# What an antibody Fv needs to grip a Shewanellaceae transcriptional antiterminator

Target, a transcriptional antiterminator from Shewanellaceae (possibly one domain of it): MMTPYQPISCSLYDQIELACIKGKTIKIELLDGSEITAVPKTTETHSDKNEYLVLTNAEQEVSIRLDLIAMLHFCL

Starting antibody Fv, VH then VL, with residues numbered sequentially along each chain: VH: EVQLVESGAEVKKPGSSVKVSCKASGGYFRLSLITWVRQAPGQGLEWVGGFEIILDKINYAQKFQGRVTITADESTSTAYMELTSLTSEDTAVYYCARMPGLVIFSNNPWGQGTLVTVSS VL: DIQLTQSPSSLSASVGDRVTITCQASQDIDAYLNWYQQKPGKAPNLLIYDVSKLQTGVPSRFRGSGSGTDFTFTISSLQPEDIATYYCQQNYDYPITFGQGTRLEIK

Predicted complex (target, then binder):
Amino acid sequence: MMTPYQPISCSLYDQIELACIKGKTIKIELLDGSEITAVPKTTETHSDKNEYLVLTNAEQEVSIRLDLIAMLHFCL
Amino acid sequence: EVQLVESGAEVKKPGSSVKVSCKASGGYFRLSLITWVRQAPGQGLEWVGGFEIILDKINYAQKFQGRVTITADESTSTAYMELTSLTSEDTAVYYCARMPGLVIFSNNPWGQGTLVTVSS
Amino acid sequence: DIQLTQSPSSLSASVGDRVTITCQASQDIDAYLNWYQQKPGKAPNLLIYDVSKLQTGVPSRFRGSGSGTDFTFTISSLQPEDIATYYCQQNYDYPITFGQGTRLEIK
Repeated sequence: MMTPYQPISCSLYDQIELACIKGKTIKIELLDGSEITAVPKTTETHSDKNEYLVLTNAEQEVSIRLDLIAMLHFCL
Repeated sequence: EVQLVESGAEVKKPGSSVKVSCKASGGYFRLSLITWVRQAPGQGLEWVGGFEIILDKINYAQKFQGRVTITADESTSTAYMELTSLTSEDTAVYYCARMPGLVIFSNNPWGQGTLVTVSS
Repeated sequence: DIQLTQSPSSLSASVGDRVTITCQASQDIDAYLNWYQQKPGKAPNLLIYDVSKLQTGVPSRFRGSGSGTDFTFTISSLQPEDIATYYCQQNYDYPITFGQGTRLEIK
């Protein structure tokens, strides 16, 4: 396995699900401190059995494995 | 629209080194898995190594271990591959590529390729 | 190292034909298999990732399936622009490896 999945907290998972339900633009902080501003759409389980957050901004779709997400910022 | 643009073709003598650059445009460089793949004339694709930049994690194919170094400069969004102790068997086109990894983008481009010719 | 073996090594088909290429892995790689297209003189281009997911902008005539050790790539109706060499690639474990390629020509 190239990079093993690390389970995220139930609290973070619940926040991710809530963000997808609300469907508004948020800031997503990653483990390295970088940020993505995007609209969360849904979570998906891929063929690797890991969960990904599907994001959109403007014309792009990006799927991010959940264990790269450090925190969400709901402001704005 | 991420694009990868590589440095120009190089002609090298046996025993020397080459350093190929790969400049990414369009953002999100830090989220990328940047890999290096070479193709000798008339041959298939051979993975050289890759850099999972967000994890600061580098892996090399065993064949190149000890003579390849892969680096990245985040301030210029540029990846580099340096191959030392060149022989004629290293003559190939060297591609950089963004491949699917922990982050999957809507586009996953390859560079245009850099021909490295090793001849005496 | 995980070895990928493609079949056939080359094939020739007519416009409109259904084309099938297979890729066999030397061990179970779950669903960590991608397909690339390389036209003559060009860099490879990702078509399919995660066995069956189409990269954005890739026509729906391209299709992938399989799991474990046996994977299939299909073009439902061959077009003239599909002349290329096709490669499977695994990212289950390092080192990343490619199949030997399948050269596709139009009759």

The structures here are computed, and every claim about binding comes from a structure prediction model, not from a laboratory test.

## CDR-L3, CDR-H2 and CDR-L2, from M2 to E44

Trial 1 is tested against the starting design, which is the first reference. Mutant: VL N91L; predicted classification: affinity-neutral. N91 sits in CDR-L3 and packs on target M2, a loop residue near the target's N-terminus. L91 packs on the same methionine. VL D50 loses one H-bond to the backbone of target S47, with no visible cost to the ranking. My inference is that M2, being nonpolar and flexible, accepts either side chain. The reference stays as it was.

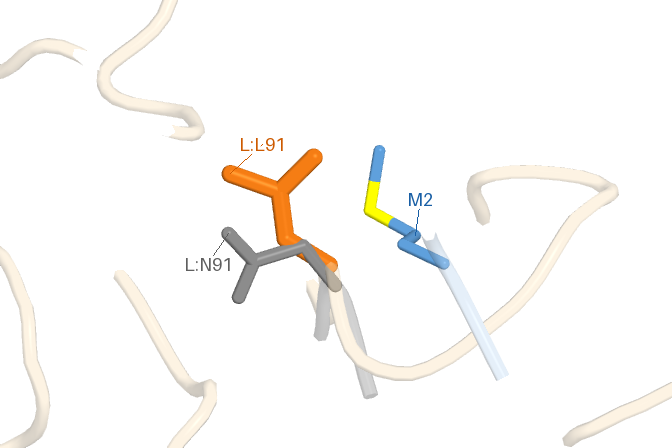
Close-up of VL N91L with target M2; the old side chain is gray, the new one orange and the target blue. Dashes in these pictures mark polar contacts in a single prediction; the text follows the consensus of the predictions, so the two can differ.

Trial 2, VH I54L/VL D30L/VL K53R, seems to enhance predicted affinity. In CDR-H2, L54 keeps the packing that I54 had on target L30 and D32. In CDR-L1, L30 only grazes M1, much as D30 only grazed S47. The clearest change is in CDR-L2: K53 made little contact with H46, while R53 packs on it and forms a salt bridge with E44. Two H-bonds disappear, VH E52 to T3 and VL D50 to the S47 side chain. The new charge pairing plausibly helps, but the three mutations came together and none can take the credit. All three carry forward in the new reference.

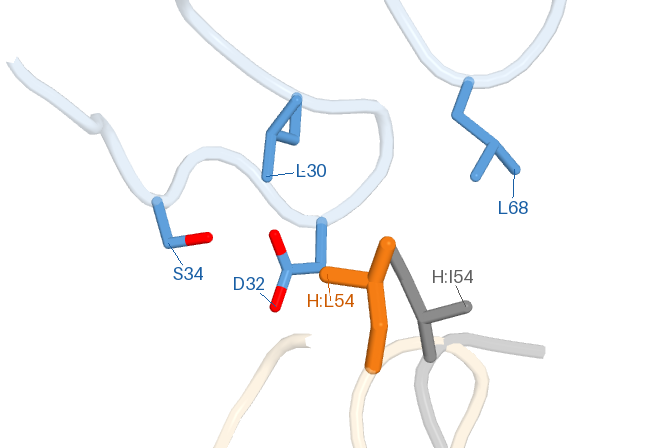
Close-up of VH I54L with target L30, D32, S34 and L68.

## CDR-H1 and CDR-H3 along Q60 to V62, with CDR-L2 at E44

Here is the call for trial 3, VH G27T/VH S106N: predicted binding is flat. G27, in CDR-H1, lies close to target Q60 without really engaging it, and T27 adds an H-bond there. In CDR-H3, N106 repeats what S106 did, packing on E61 and keeping the backbone-backbone H-bond with it. An extra polar contact at Q60 apparently adds little, though the pairing could hide small opposing effects. The reference is unchanged.

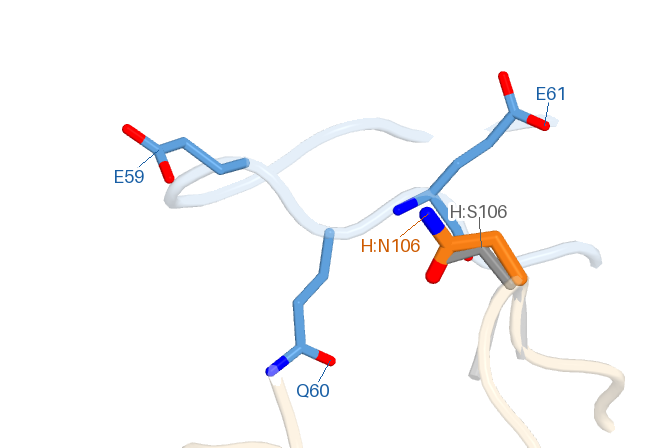
Close-up of VH S106N with target E59, Q60 and E61.

Under trial 4, VH E52D/VH K57A/VL R53K, the predicted interface with the target becomes much weaker. In CDR-H2, E52 was only skirting M2 and T3, and D52 has no lasting contact with the target. K57 gave H-bonds to the backbone of M2 and to T3, and A57 cannot replace them. In CDR-L2, K53 still packs on H46 but loses the salt bridge with E44. Losing polar contacts at both edges of the site is a likely cause, but the trial cannot say which mutation matters most. The reference stays.

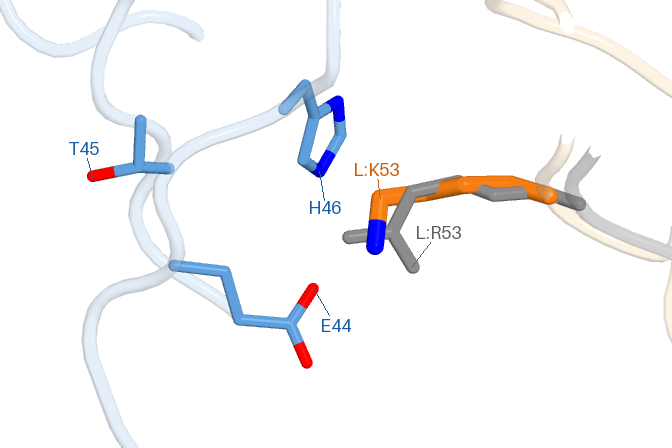
Close-up of VL R53K with target E44, T45 and H46.

Honestly, the trial 5 mutant, VH F105S/VL R53L, looks like a large step backward in the predictions. F105, in CDR-H3, packs on target V62, and R53 pairs with E44 while covering H46. With S105 and L53 in place, the model no longer settles on a reliable placement of the antibody, so there are no new contacts to interpret. Serine is small and polar where an aromatic ring met a valine, and leucine has no charge to offer E44. Either loss could contribute. The reference is kept.

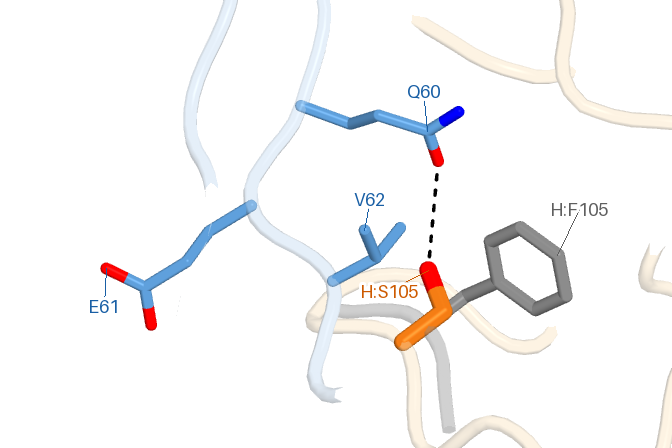
Close-up of VH F105S with target Q60, E61 and V62.

## D32, S47 and the strand from V62 to R65

In this binder, trial 6, VH R30T/VL A31T/VL D93F, greatly reduces predicted binding. R30, in CDR-H1, makes a salt bridge with target D32 and packs on S34; T30 merely brushes both. In CDR-L1, T31 still packs on S47 and even adds an H-bond to it. In CDR-L3, F93 packs on M1 just as D93 did. The lost charge pairing at D32 is the most visible deficit, so it is a reasonable suspect, but the other two mutations are not cleared. The reference does not change.

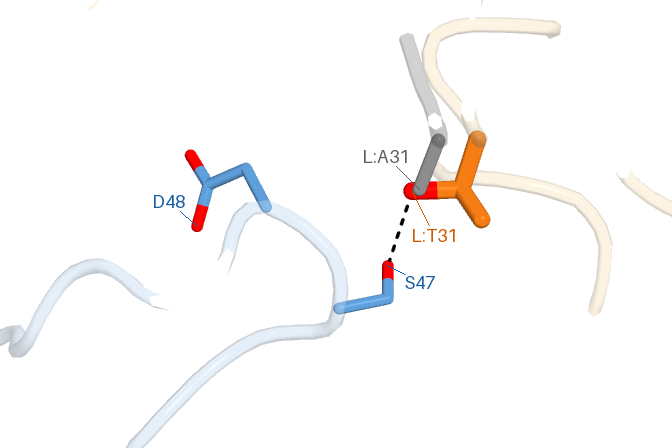
Close-up of VL A31T with target S47 and D48.

Trial 7. Mutant: VH G101W/VH I104N/VH S106N; predicted classification: strongly affinity-reducing. All three positions are in CDR-H3. G101 lies near target Y52 without packing on it, I104 forms a backbone-backbone H-bond with S63, and S106 does the same with E61. The mutated loop has no trustworthy predicted placement. N106 was tolerated in trial 3, so suspicion falls on the bulky W101 and the polar N104, which this trial cannot separate. The reference remains.

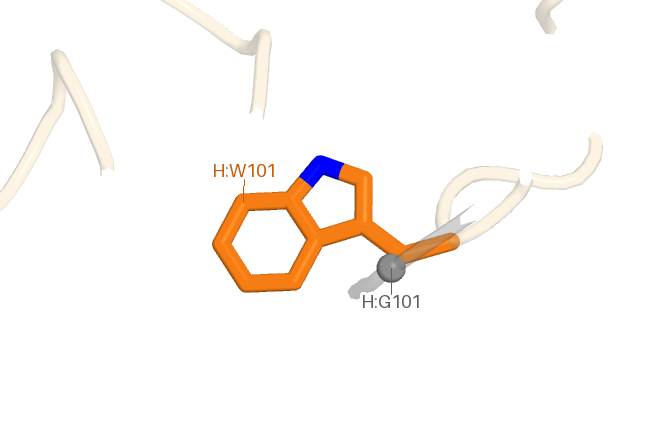
Close-up of VH G101W, with the variant laid onto the earlier design's pose and no target residue close enough to be drawn.

Trial 8, VH Y28F/VH L31F, seems to diminish predicted affinity by a large margin. Both residues are in CDR-H1. Y28 packs on target I36, N57, Q60 and V62 and has an H-bond to N57, while L31 packs on I36. The double mutant leaves the model unsure where the antibody sits. F28 lacks the tyrosine hydroxyl and F31 is bulkier than leucine; the added bulk may be hard to fit, but the pair does not show which change does the damage. The reference is retained.

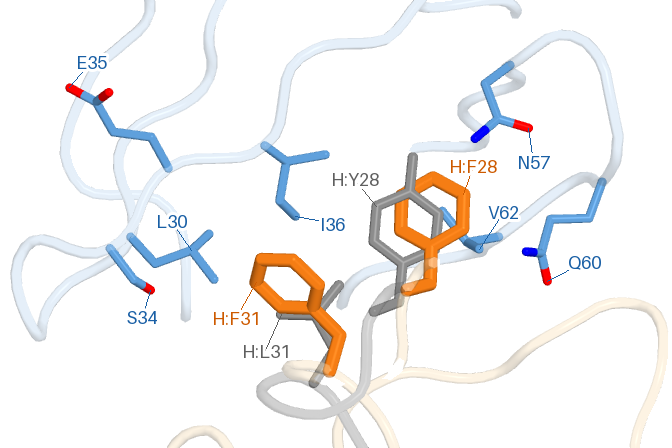
Close-up of VH Y28F/L31F with target L30, S34, E35, I36, N57, Q60 and V62.

Here is the call for trial 9, VH L102P: predicted binding is flat. L102, in CDR-H3, packs on target T3, R65 and L68 and forms a backbone-backbone H-bond with R65. P102 keeps that H-bond and the packing on R65 and L68, giving up only T3. The likely reading is that a compact nonpolar residue is enough here and that the T3 contact is expendable. The reference stays put.

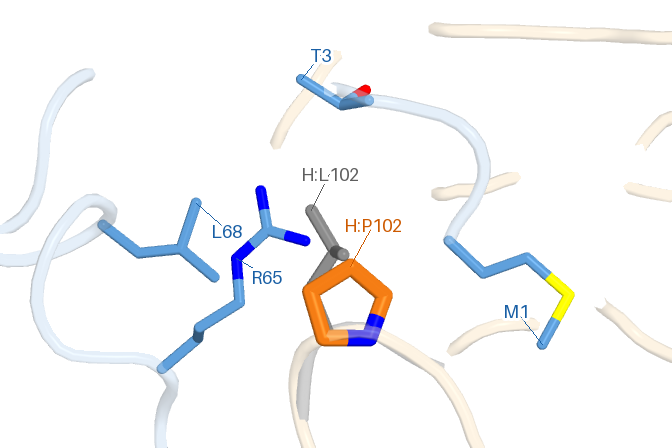
Close-up of VH L102P with target M1, T3, R65 and L68.

## CDR-L1 at D48 and N50, CDR-H3 at E61

Under trial 10, VH G27I/VL Y32F/VL R53K, the predicted interface becomes weaker. I27 now packs on target Q60. In CDR-L1, Y32 packed on M1 and D48 and had H-bonds to D48 and N50; F32 keeps the packing and loses both H-bonds. K53 gives up the salt bridge with E44 and barely reaches H46. VL A31 also stops packing on S47. The lost polar contacts are a plausible cause, with their shares unresolved. The reference is not replaced.

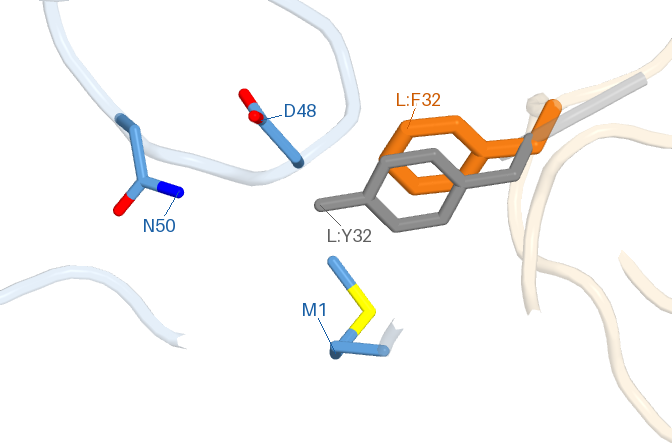
Close-up of VL Y32F with target M1, D48 and N50.

Honestly, the trial 11 mutant, VH S106D, looks like a wash in the predictions. S106 packs on target E61 and holds a backbone-backbone H-bond with it. D106 keeps both, adds packing on Q60, and gains a side-chain H-bond to the backbone of E61. A second negative charge beside E61 might offset that gain, though this is only an inference. The reference stands.

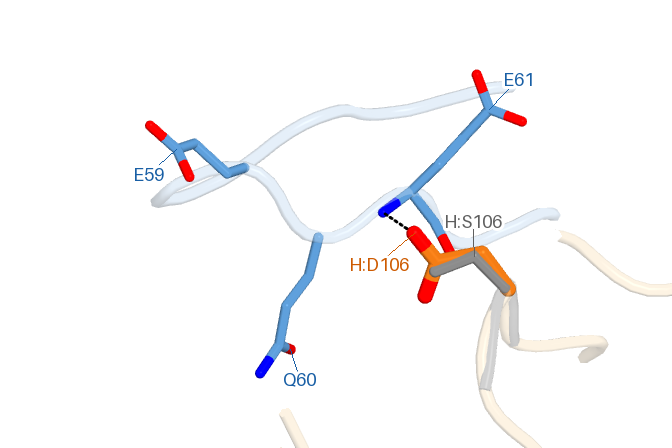
Close-up of VH S106D with target E59, Q60 and E61.

In this binder, trial 12, VL Y32F, reduces predicted binding. This is one of the mutations from trial 10, now on its own. F32 still packs on target D48 but loses the H-bonds to D48 and N50, along with the packing on M1. New packing by VH R30 on D32 and VH L55 on T3 does not make up for it. Since the aromatic ring is still there, the missing hydroxyl is the likely reason. The reference holds.

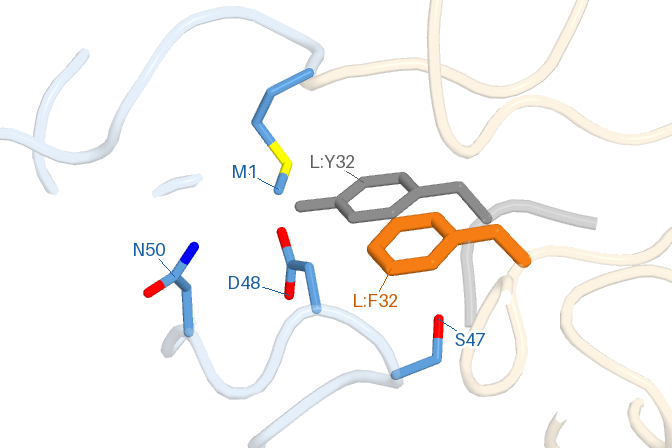
Close-up of VL Y32F with target M1, S47, D48 and N50.

## V103 at I64, A31 at S47, L54 at D32

Trial 13. Mutant: VH R30H/VH V103F; predicted classification: strongly affinity-reducing. R30 supplies the salt bridge with target D32, and V103, in CDR-H3, packs on I64. With H30 and F103 the predicted placement becomes unreliable. Histidine is a weaker source of positive charge than arginine, and phenylalanine is much larger than valine. Either could be at fault. The reference carries on.

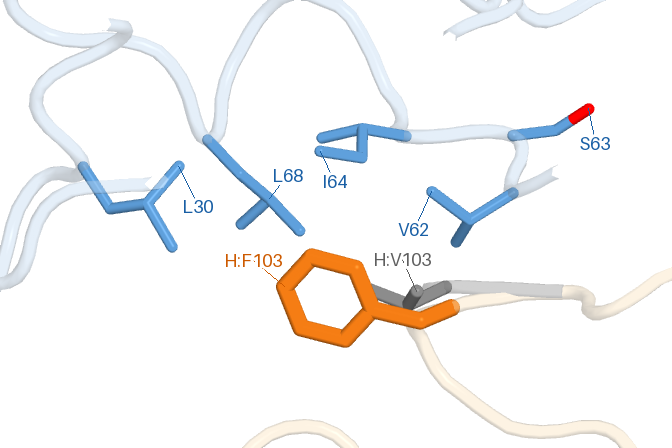
Close-up of VH V103F with target L30, V62, S63, I64 and L68.

Trial 14, VH V103P, seems to diminish predicted affinity sharply, and this time position 103 is tested alone. V103 packs on target I64; with P103 the model loses confidence in the whole arrangement. Proline is nonpolar too, so polarity is not the issue. Its ring restricts the backbone, which may disturb a loop whose neighbors rely on backbone H-bonds. The reference is unaltered.

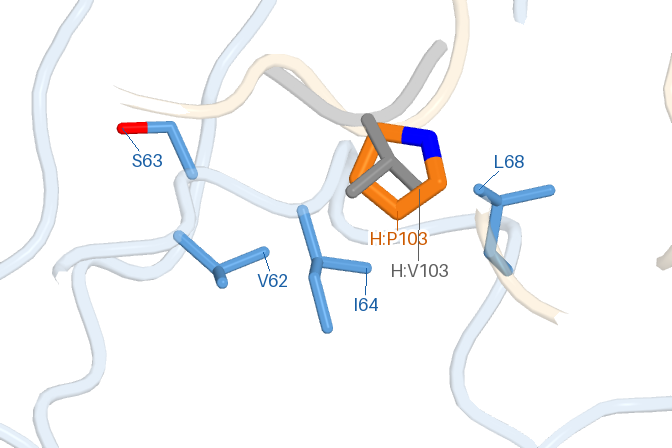
Close-up of VH V103P with target V62, S63, I64 and L68.

Here is the call for trial 15, VL A31H: predicted binding is down. A31, in CDR-L1, packs on target S47. H31 does too, and adds an H-bond to the backbone of S47. On contacts alone this should not be worse, so the contacts do not explain the result. The larger side chain may fit less comfortably. The reference keeps A31.

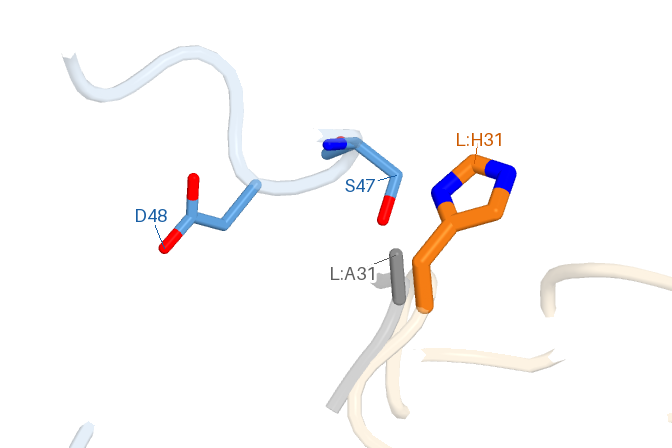
Close-up of VL A31H with target S47 and D48.

Under trial 16, VH L54R/VL A31H/VL S52T, the predicted interface becomes much weaker. R54 forms a salt bridge with target D32 and packs on S34, but VH R30 loses its own salt bridge with D32, and the packing on L30 goes. H31 shifts to D48, and T52 stays at the margin of S47, as S52 did. VH L102 also loses its backbone H-bond with R65. Two arginines probably compete for one aspartate, so the new charge brings little net gain. A31H already hurt alone, so the blame is shared. The reference survives.

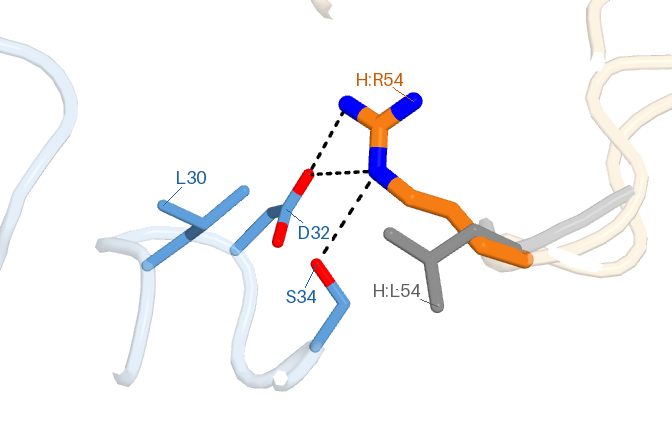
Close-up of VH L54R with target L30, D32 and S34, the old binder laid onto the new pose.

## CDR-H1 at I36, CDR-H3 and CDR-L1 at the edges

Honestly, the trial 17 mutant, VH Y28L, looks like an improvement in the predictions. L28 keeps the packing on target I36 and N57 but drops Q60, V62 and the H-bond to N57. VH S106 gains an H-bond to the backbone of E61. Fewer contacts at position 28 do not obviously explain a better ranking; a flexible nonpolar side chain may simply suit I36 well. It also shows that losing the tyrosine hydroxyl need not be harmful, so that loss alone is a poor explanation for trial 8. L28 joins the reference.

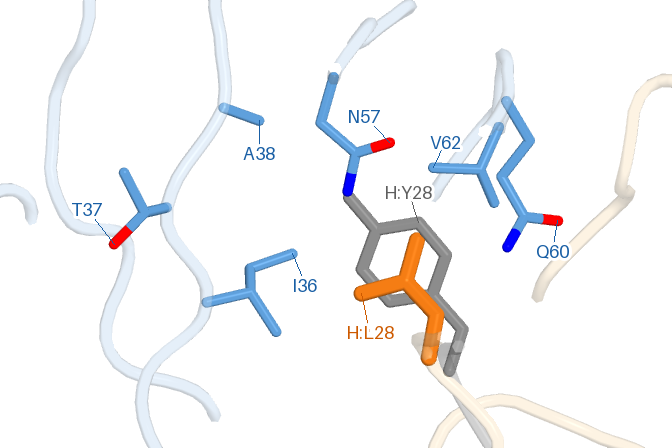
Close-up of VH Y28L with target I36, T37, A38, N57, Q60 and V62.

In this binder, trial 18, VH S106D/VL A31G, boosts predicted binding. D106 makes the same kinds of contact with target E61 that S106 now makes. G31 only lightly touches S47, yet nearby VL Y32 gains an H-bond to D48, D50 one to S47, and R53 one to the backbone of T45. Some contacts go: VH K57 to the backbone of M2, VH L102 on T3, and VL I96 on M2. The smaller residue at 31 may let its neighbors settle, but S106D was neutral in a different reference, so the credit stays open. Both mutations are carried forward.

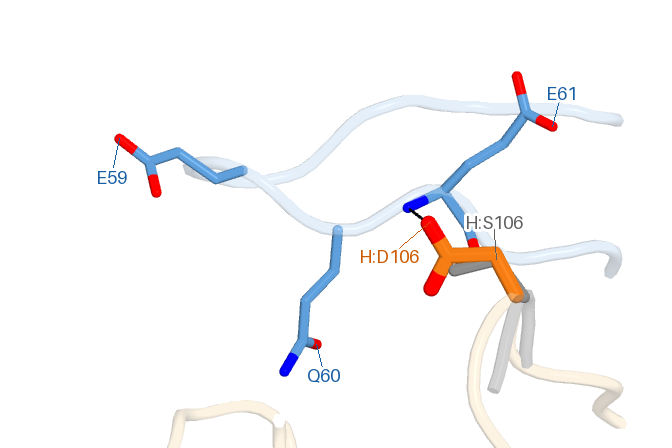
Close-up of VH S106D with target E59, Q60 and E61.

## The final design

The last reference is the overall best, and it is predicted to be far better than the start. It carries VH Y28L, I54L and S106D with VL D30L, A31G and K53R.

Final Fv, VH then VL: VH: EVQLVESGAEVKKPGSSVKVSCKASGGLFRLSLITWVRQAPGQGLEWVGGFEILLDKINYAQKFQGRVTITADESTSTAYMELTSLTSEDTAVYYCARMPGLVIFDNNPWGQGTLVTVSS VL: DIQLTQSPSSLSASVGDRVTITCQASQDILGYLNWYQQKPGKAPNLLIYDVSRLQTGVPSRFRGSGSGTDFTFTISSLQPEDIATYYCQQNYDYPITFGQGTRLEIK

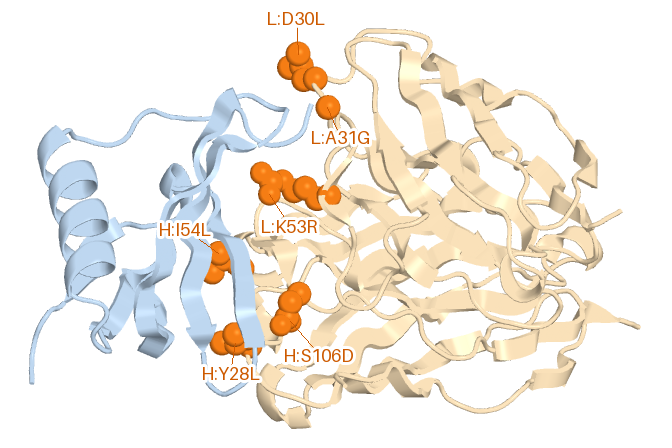
The whole final complex, target pale blue and binder pale orange, with the side chains that differ from the start as orange spheres.

## What this target wants from a binder

The predictions favor a CDR-H3 that runs along target E61 to R65, with backbone H-bonds from VH 102, 104 and 106. Keep valine at 103, facing I64: proline alone is predicted to be very damaging, and phenylalanine fails in a pair. An aromatic at 105 suits V62, though its replacement was only tested alongside another mutation. Position 102 accepts leucine or proline, and 106 tolerates serine, asparagine or aspartate.

In CDR-H1 and CDR-H2, favor leucine at 28 near I36 and N57, arginine at 30 for D32, and a nonpolar residue at 54 against L30. Both replacements of R30 came in poor combinations, so its importance is likely but not isolated. Avoid a second arginine at 54 competing for D32.

On VL, keep the tyrosine at 32, whose hydroxyl appears to matter near D48 and N50. Keep 31 small, since histidine alone is predicted to hurt. Arginine at 53 suits E44 and H46, with the caveat that it was never tested alone. At 91, asparagine and leucine serve M2 equally well. The broader lesson is that an added H-bond does not guarantee a better prediction: what counts is whether the new side chain leaves the surrounding contacts in place.